# A minibinder for shikimate kinase

The target was shikimate kinase from Micrococcales.

Target sequence: MTRDGRASIILIGPMAAGKSWLGRGLAQSHGYAFVDSDEYIVAHHGEIAQIFVDHGEAHFRDLEASSIEEILREDLGERSVVSLGGGAPMSERVRRLLQGHTVVFVRVDADTVRPRIMRDASRPMLQPDPMRRWQEIFDERVGTYEELADIVVDASGPRDVPELVEEIHHAVQDKKHQAESESHEVG

Starting binder sequence: MEPELKELLNELLKLKREYEADPELIGSEKYFDIKDFLKYFFEVYAAGMMSVEEAKESVREMIEYVKNS

All structures here were computed, and each effect on binding reflects a prediction model's assessment of the interface rather than a measurement.

## The nonpolar faces of helices 1 and 2

The first variant was F37Y/V44T/E54Q. In the starting binder, which served as the parent, F37 lay against target L126, V44 against target R133, and E54 touched target P128 while forming a salt bridge with R133. Predicted affinity was much lower. Y37 found no lasting contact, T44 shifted to target M15, and Q54 only grazed L126 and R133. Added polarity and the lost charge pair may both have contributed, but their effects could not be separated.

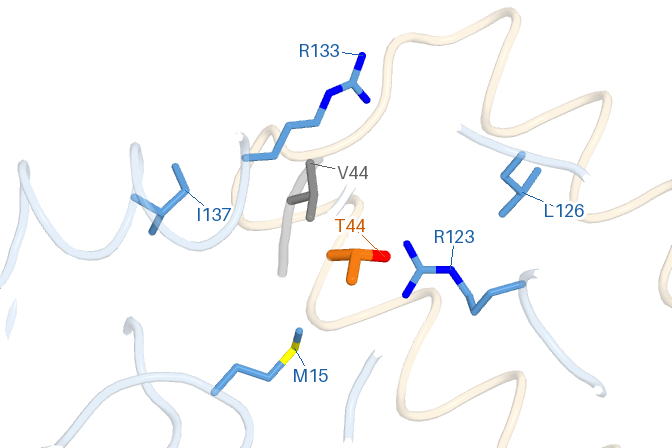
Binder V44T near target M15, L126 and R133, with the old side chain gray, the new one orange and target residues blue. These views use one predicted model apiece and draw its polar contacts as dashes; a bond that most other predictions lack is treated as absent in the text.

E43M replaced a helix 2 glutamate that touched target M15 and paired with target R141. Computed binding was essentially unchanged, and the parent was kept. The methionine reached target M15, W134 and I137, while binder Y40 lost touch with target M15 and I117. New nonpolar packing may have roughly offset the contacts given up.

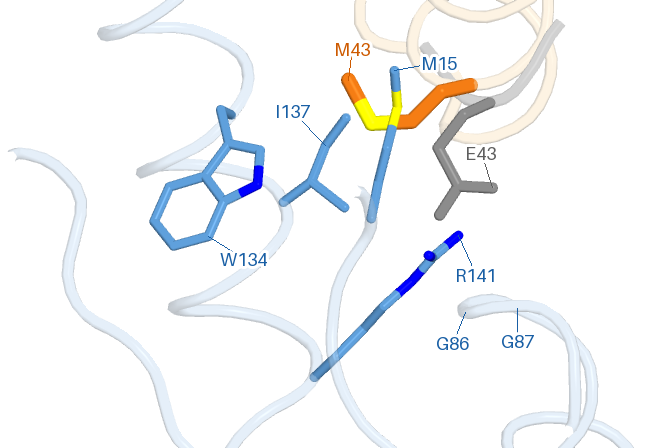
Binder E43M with target M15, W134, I137 and R141.

In helix 1, L13E changed a leucine that rested on target A49 and Q50. This replacement was predicted to diminish binding sharply. The model could not place the variant reliably, so its contacts were unknown. A carboxylate is costly to shield from water, and the nearby target E47 may also have repelled it.

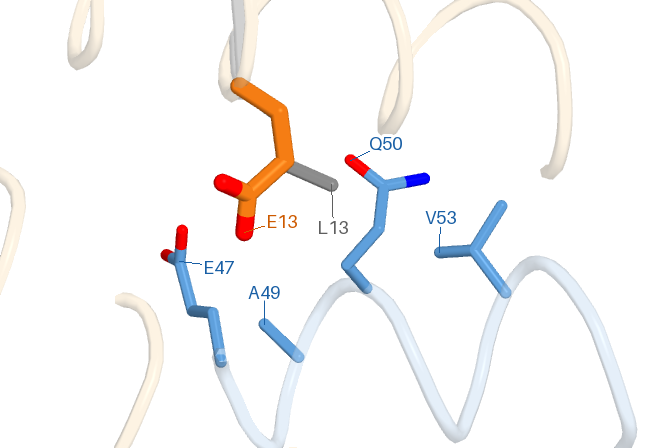
Binder L13E, overlaid on the parent's pose, with target E47, A49, Q50 and V53.

F41Y added a hydroxyl to a helix 2 ring that packed against target L126. The variant ranked lower. Y41 made no persistent contact, and binder Y40 and M62 parted from target I117 and P124, respectively, although binder Y65 gained a hydrogen bond to target R123. The hydroxyl probably fitted poorly beside the nonpolar leucine.

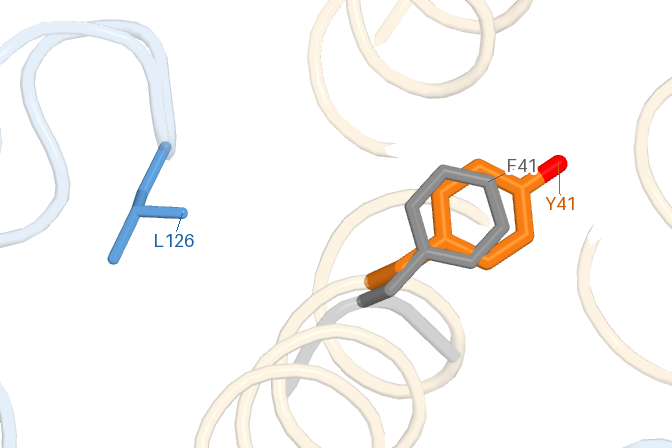
Binder F41Y beside target L126.

M1E/Y40W/E61L involved three separate regions. Binder M1 had touched target V53, Y40 had packed against target M15, I117 and L126, and E61 had brushed target P124, M125 and Q127. Computed binding went down steeply. E1 left the target, W40 kept M15 and L126 but not I117, and L61 remained peripheral. Binder F41 also lost target L126. The larger indole may have disturbed nearby packing, though it was not tested alone.

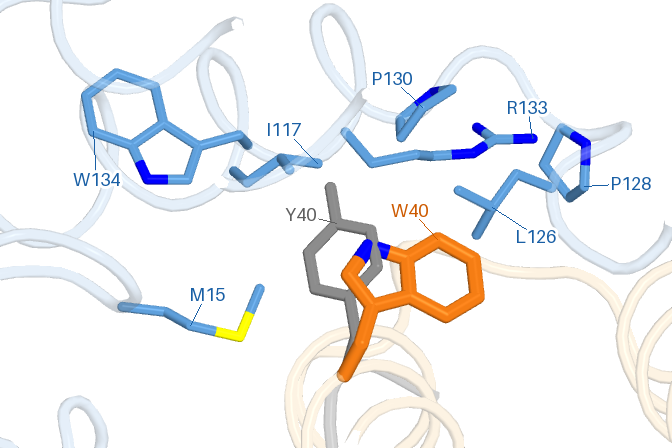
Binder Y40W among target M15, I117, L126 and W134.

M1Q/L13H/E61D again altered M1 and E61, this time with L13, the leucine on target A49 and Q50. Predicted affinity fell far below the parent's. Neither Q1 nor D61 held a contact. H13 touched target E47 and hydrogen-bonded to Q50 but no longer covered A49, and binder R17 lost its own hydrogen bond to Q50. One possible reading was that a new polar bond could not make up for leucine's packing.

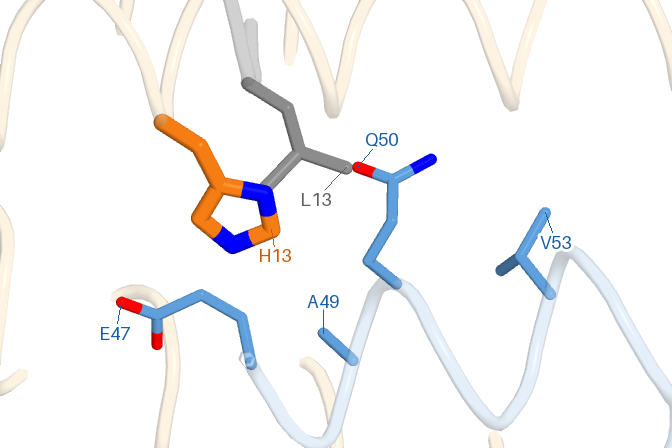
Binder L13H with target E47, A49, Q50 and V53.

## Charges and their neighbors across the helices

E54R reversed the charge of the helix 3 residue that touched target P128 and paired with target R133. It was predicted to diminish binding. R54 still reached P128, but the salt bridge was gone, as were the contacts of binder F41, S58 and M62 with target L126, Q127 and P124, respectively. In this parent, the charge pair may have helped hold helix 3 against that target loop.

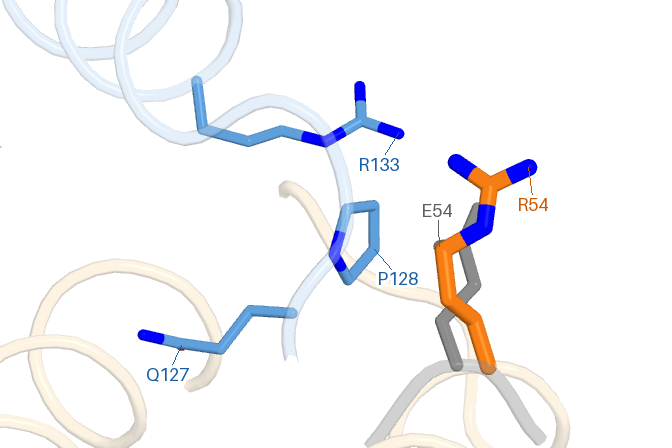
Binder E54R with target Q127, P128 and R133.

In F42R/A47V/Y65N, the original F42 lay on target A49 and F52, A47 on target I137, and Y65 on target P124. The combination ranked lower than the parent. R42 formed a salt bridge with target E57 and touched target I48, F52 and F60, but also approached the like-charged target R61. V47 had no stable contact, and N65 only skimmed target R123 and M125. The new salt bridge apparently did not outweigh the possible repulsion and lost packing.

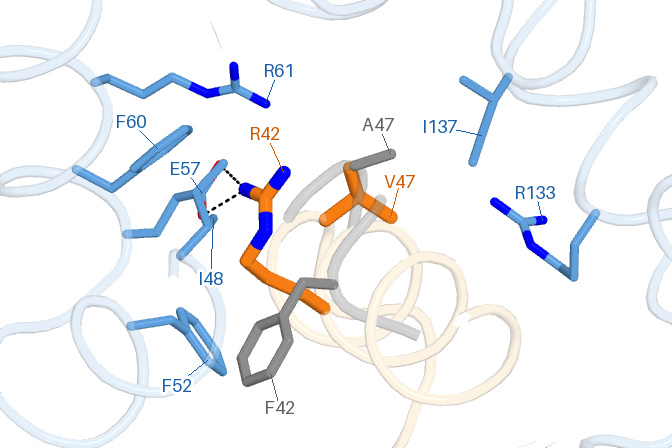
Binder F42R and A47V with target F52, E57, R61 and I137.

K16H replaced the helix 1 lysine that formed a salt bridge with target E47. Predicted affinity stayed about level, and the replacement was not retained. H16 did not engage the target, while binder L13 gained a contact with target V53. The salt bridge seemed dispensable, as is common where water competes for charged groups.

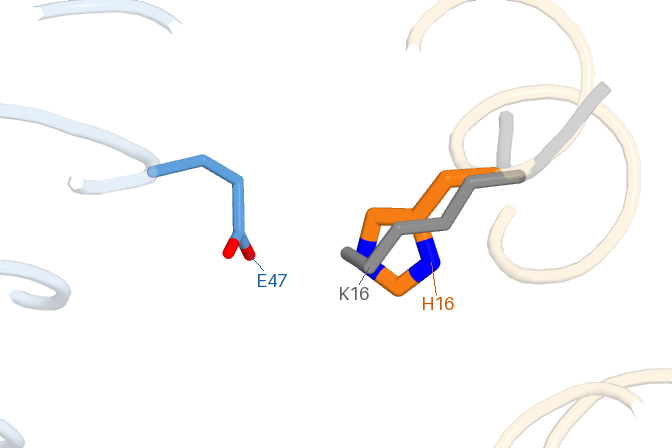
Binder K16H beside target E47.

L9K introduced a charge where a helix 1 leucine had rested on target V53. Computed binding dropped heavily, and no dependable binding arrangement emerged. Valine offers nothing to pair with an ammonium group, so the loss of a hydrophobic contact was a plausible cause.

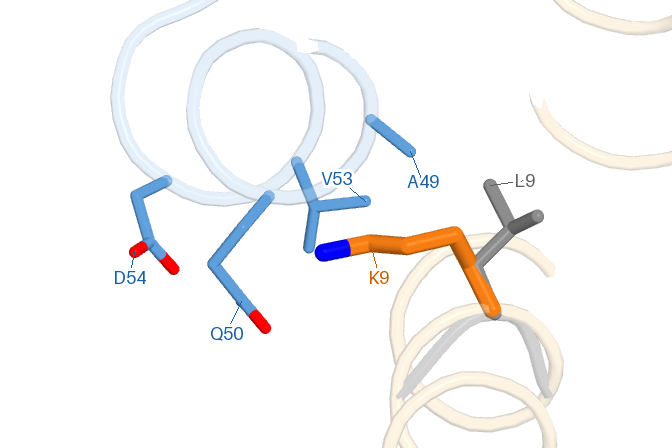
Binder L9K, superimposed on the parent's pose, with target A49, Q50, V53 and D54.

K16R/E29L/A47K changed the partner of target E47, a glutamate with no regular target contact, and the alanine against target I137. The variant ranked far lower. Its position on the target was too uncertain to assign contacts. A long, charged lysine may have been hard to fit in the alanine's place, but the other replacements could also have mattered.

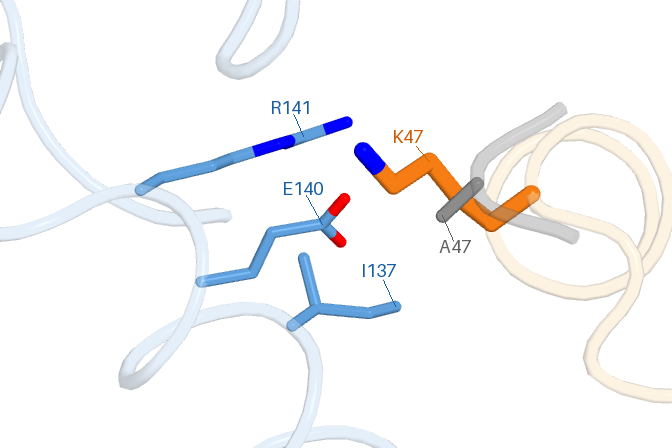
Binder A47K with target I137, E140 and R141.

## Side chains facing target M15 and A49

Y40F removed the hydroxyl from the helix 2 tyrosine that contacted target M15, I117 and L126. The replacement was predicted to boost binding, and this variant became the parent. F40 kept those partners and added target M125, P130 and W134. Binder F37 also reached target M125 and binder K39 reached target M15, although binder S58 lost its hydrogen bond to the target Q127 backbone. Without a hydroxyl to accommodate, the ring probably settled more fully into this hydrophobic pocket.

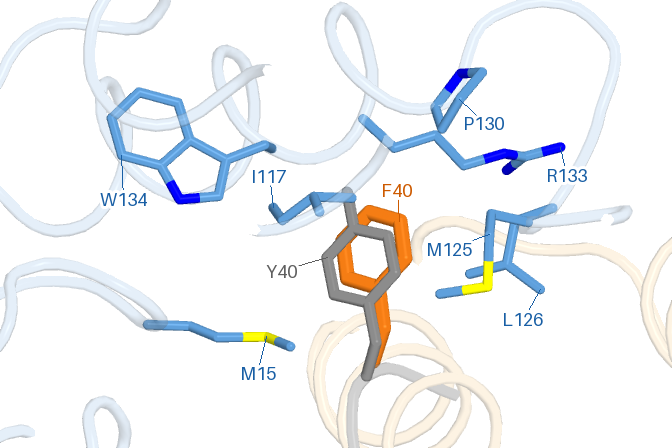
Binder Y40F among target M15, I117, M125, L126, P130 and W134.

L13I/F40Y/S58A put the tyrosine back in that pocket, changed the leucine on target A49 and Q50, and shortened a serine that now only grazed target L126. Predicted affinity was much lower. Y40 lacked the contacts with target P130 and W134, I13 kept leucine's partners, and A58 stayed clear of the target. The preceding comparison suggested that the hydroxyl explained part of the decline. Isoleucine's branching near the backbone might have added to it, although its contacts showed no defect.

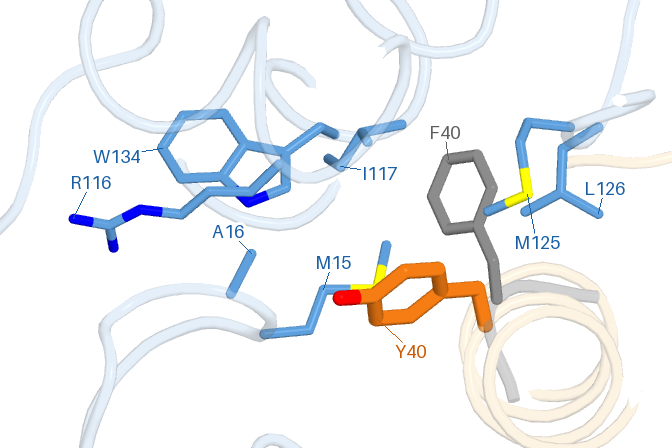
Binder F40Y with target M15, I117, M125, L126 and W134.

M1R/L13V/L38W replaced M1, which touched target V53, together with both leucines that lay on target A49. Computed binding went down by a wide margin. R1 made no consistent contact, V13 scarcely reached target Q50, and binder N10 lost its hydrogen bond to that glutamine. W38 still touched A49. Binder E29 gained a salt bridge with target R123, while binder D36 lost one. Valine may have been too short for the site, though the result belonged to all three replacements.

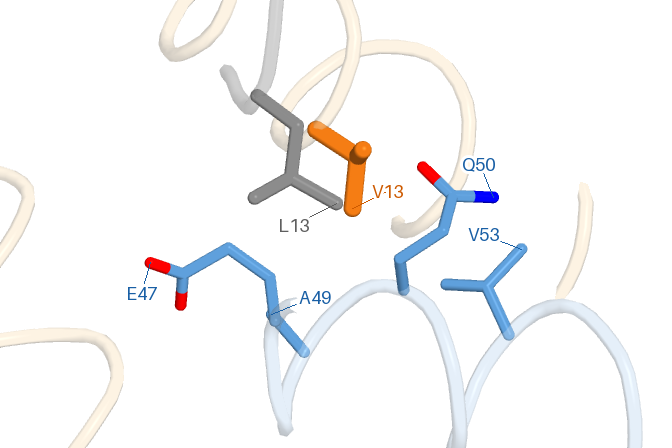
Binder L13V with target E47, A49, Q50 and V53.

## The connecting loop and the polar rim

A46P/M49K/S58N spanned the end of helix 2, the following loop and helix 3. Binder A46 had touched target F52 and E57, and S58 had lightly met target L126. Binder M49 had lain along target E136, I137 and E140, with its backbone hydrogen-bonded to target R133. Computed binding went up, and all three replacements passed into the new parent.

P46 kept alanine's contacts. K49 retained the backbone bond and the packing on E136 and I137, and added a salt bridge with E140. N58 packed on target L126 and hydrogen-bonded to the backbone of L126 and Q127. Lysine plausibly suited an acidic edge that also offered nonpolar contact, while asparagine could reach farther than serine. Neither was tested alone, and the proline may have contributed too.

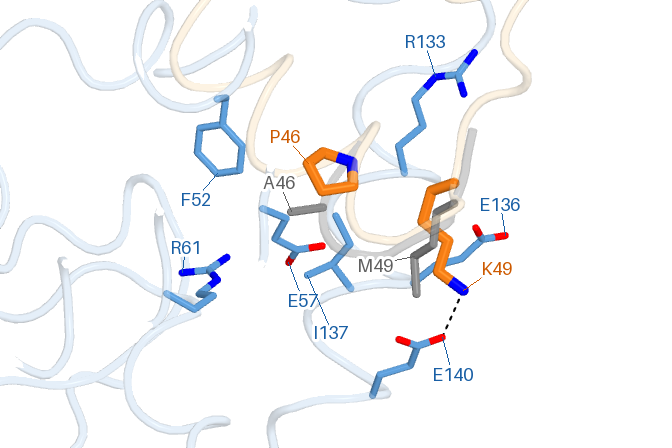
Binder M49K and A46P with target F52, E57, R133, E136, I137 and E140.

E20Q/D33T/E54R changed three acidic residues. Binder E20 sat near the like-charged target E47, D33 paired with target R119 and R123, and E54 paired with target R133. The variant ranked about the same, so the parent stood. Q20 made no steady contact, T33 hydrogen-bonded to R123, and R54 touched target P128. E54R alone had lowered predicted affinity in the starting binder. Here, relief of repulsion at position 20 may have compensated, or N58 may have made helix 3 less reliant on the salt bridge.

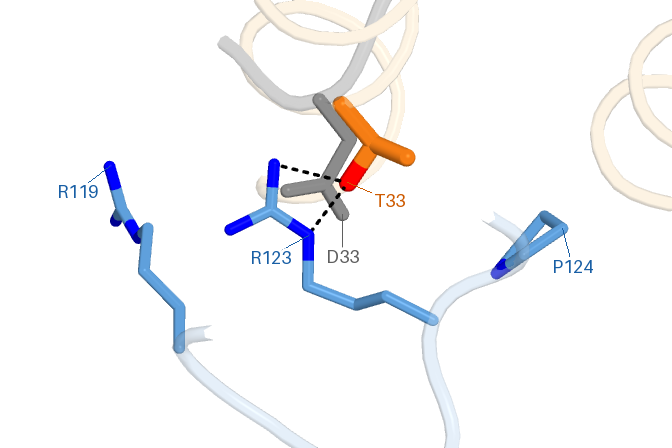
Binder D33T with target R119, R123 and P124.

## What the target asks of a binder

The best design was Y40F/A46P/M49K/S58N. It ranked far higher than the starting binder, and its interface was predicted with confidence.

Final binder sequence: MEPELKELLNELLKLKREYEADPELIGSEKYFDIKDFLKFFFEVYPAGKMSVEEAKENVREMIEYVKNS

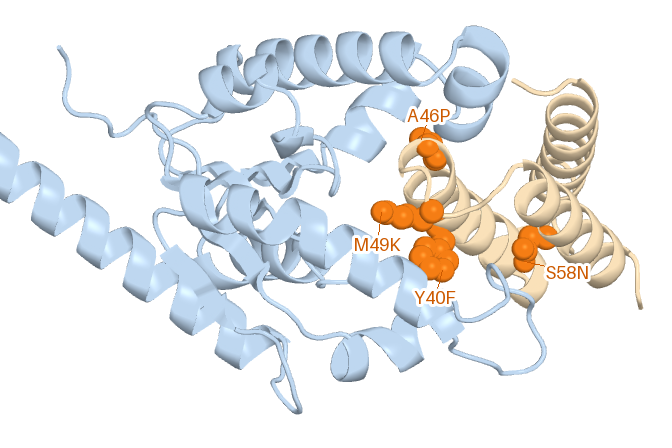
The final complex, with the target pale blue, the binder pale orange and side chains that differ from the start as orange spheres.

The predictions favored nonpolar side chains at two sites. On helix 1, binder L9 and L13 covered the target surface around A49, Q50 and V53. A charge at either position was strongly disfavored, and every variant that replaced L13 ranked far lower, although most carried other changes. On helix 2, phenylalanine was preferred to tyrosine both at position 40, in the pocket lined by target M15, I117, M125, L126, P130 and W134, and at position 41, against target L126. Results from combined replacements also argued, less firmly, for keeping binder F37, F42, V44 and the small A47.

Around these sites, the predictions favored binder P46, K49 and N58 as a set, with the lysine facing target E140 and the asparagine bonding to the target loop backbone. An acid at binder position 54, opposite target R133, was the safer choice, though its value appeared to depend on context. Binder positions 16 and 43 each tolerated a replacement that removed a salt bridge. Above all, the predictions favored keeping hydroxyls and charges out of the hydrophobic contacts and placing polar groups where the target offered a matching partner.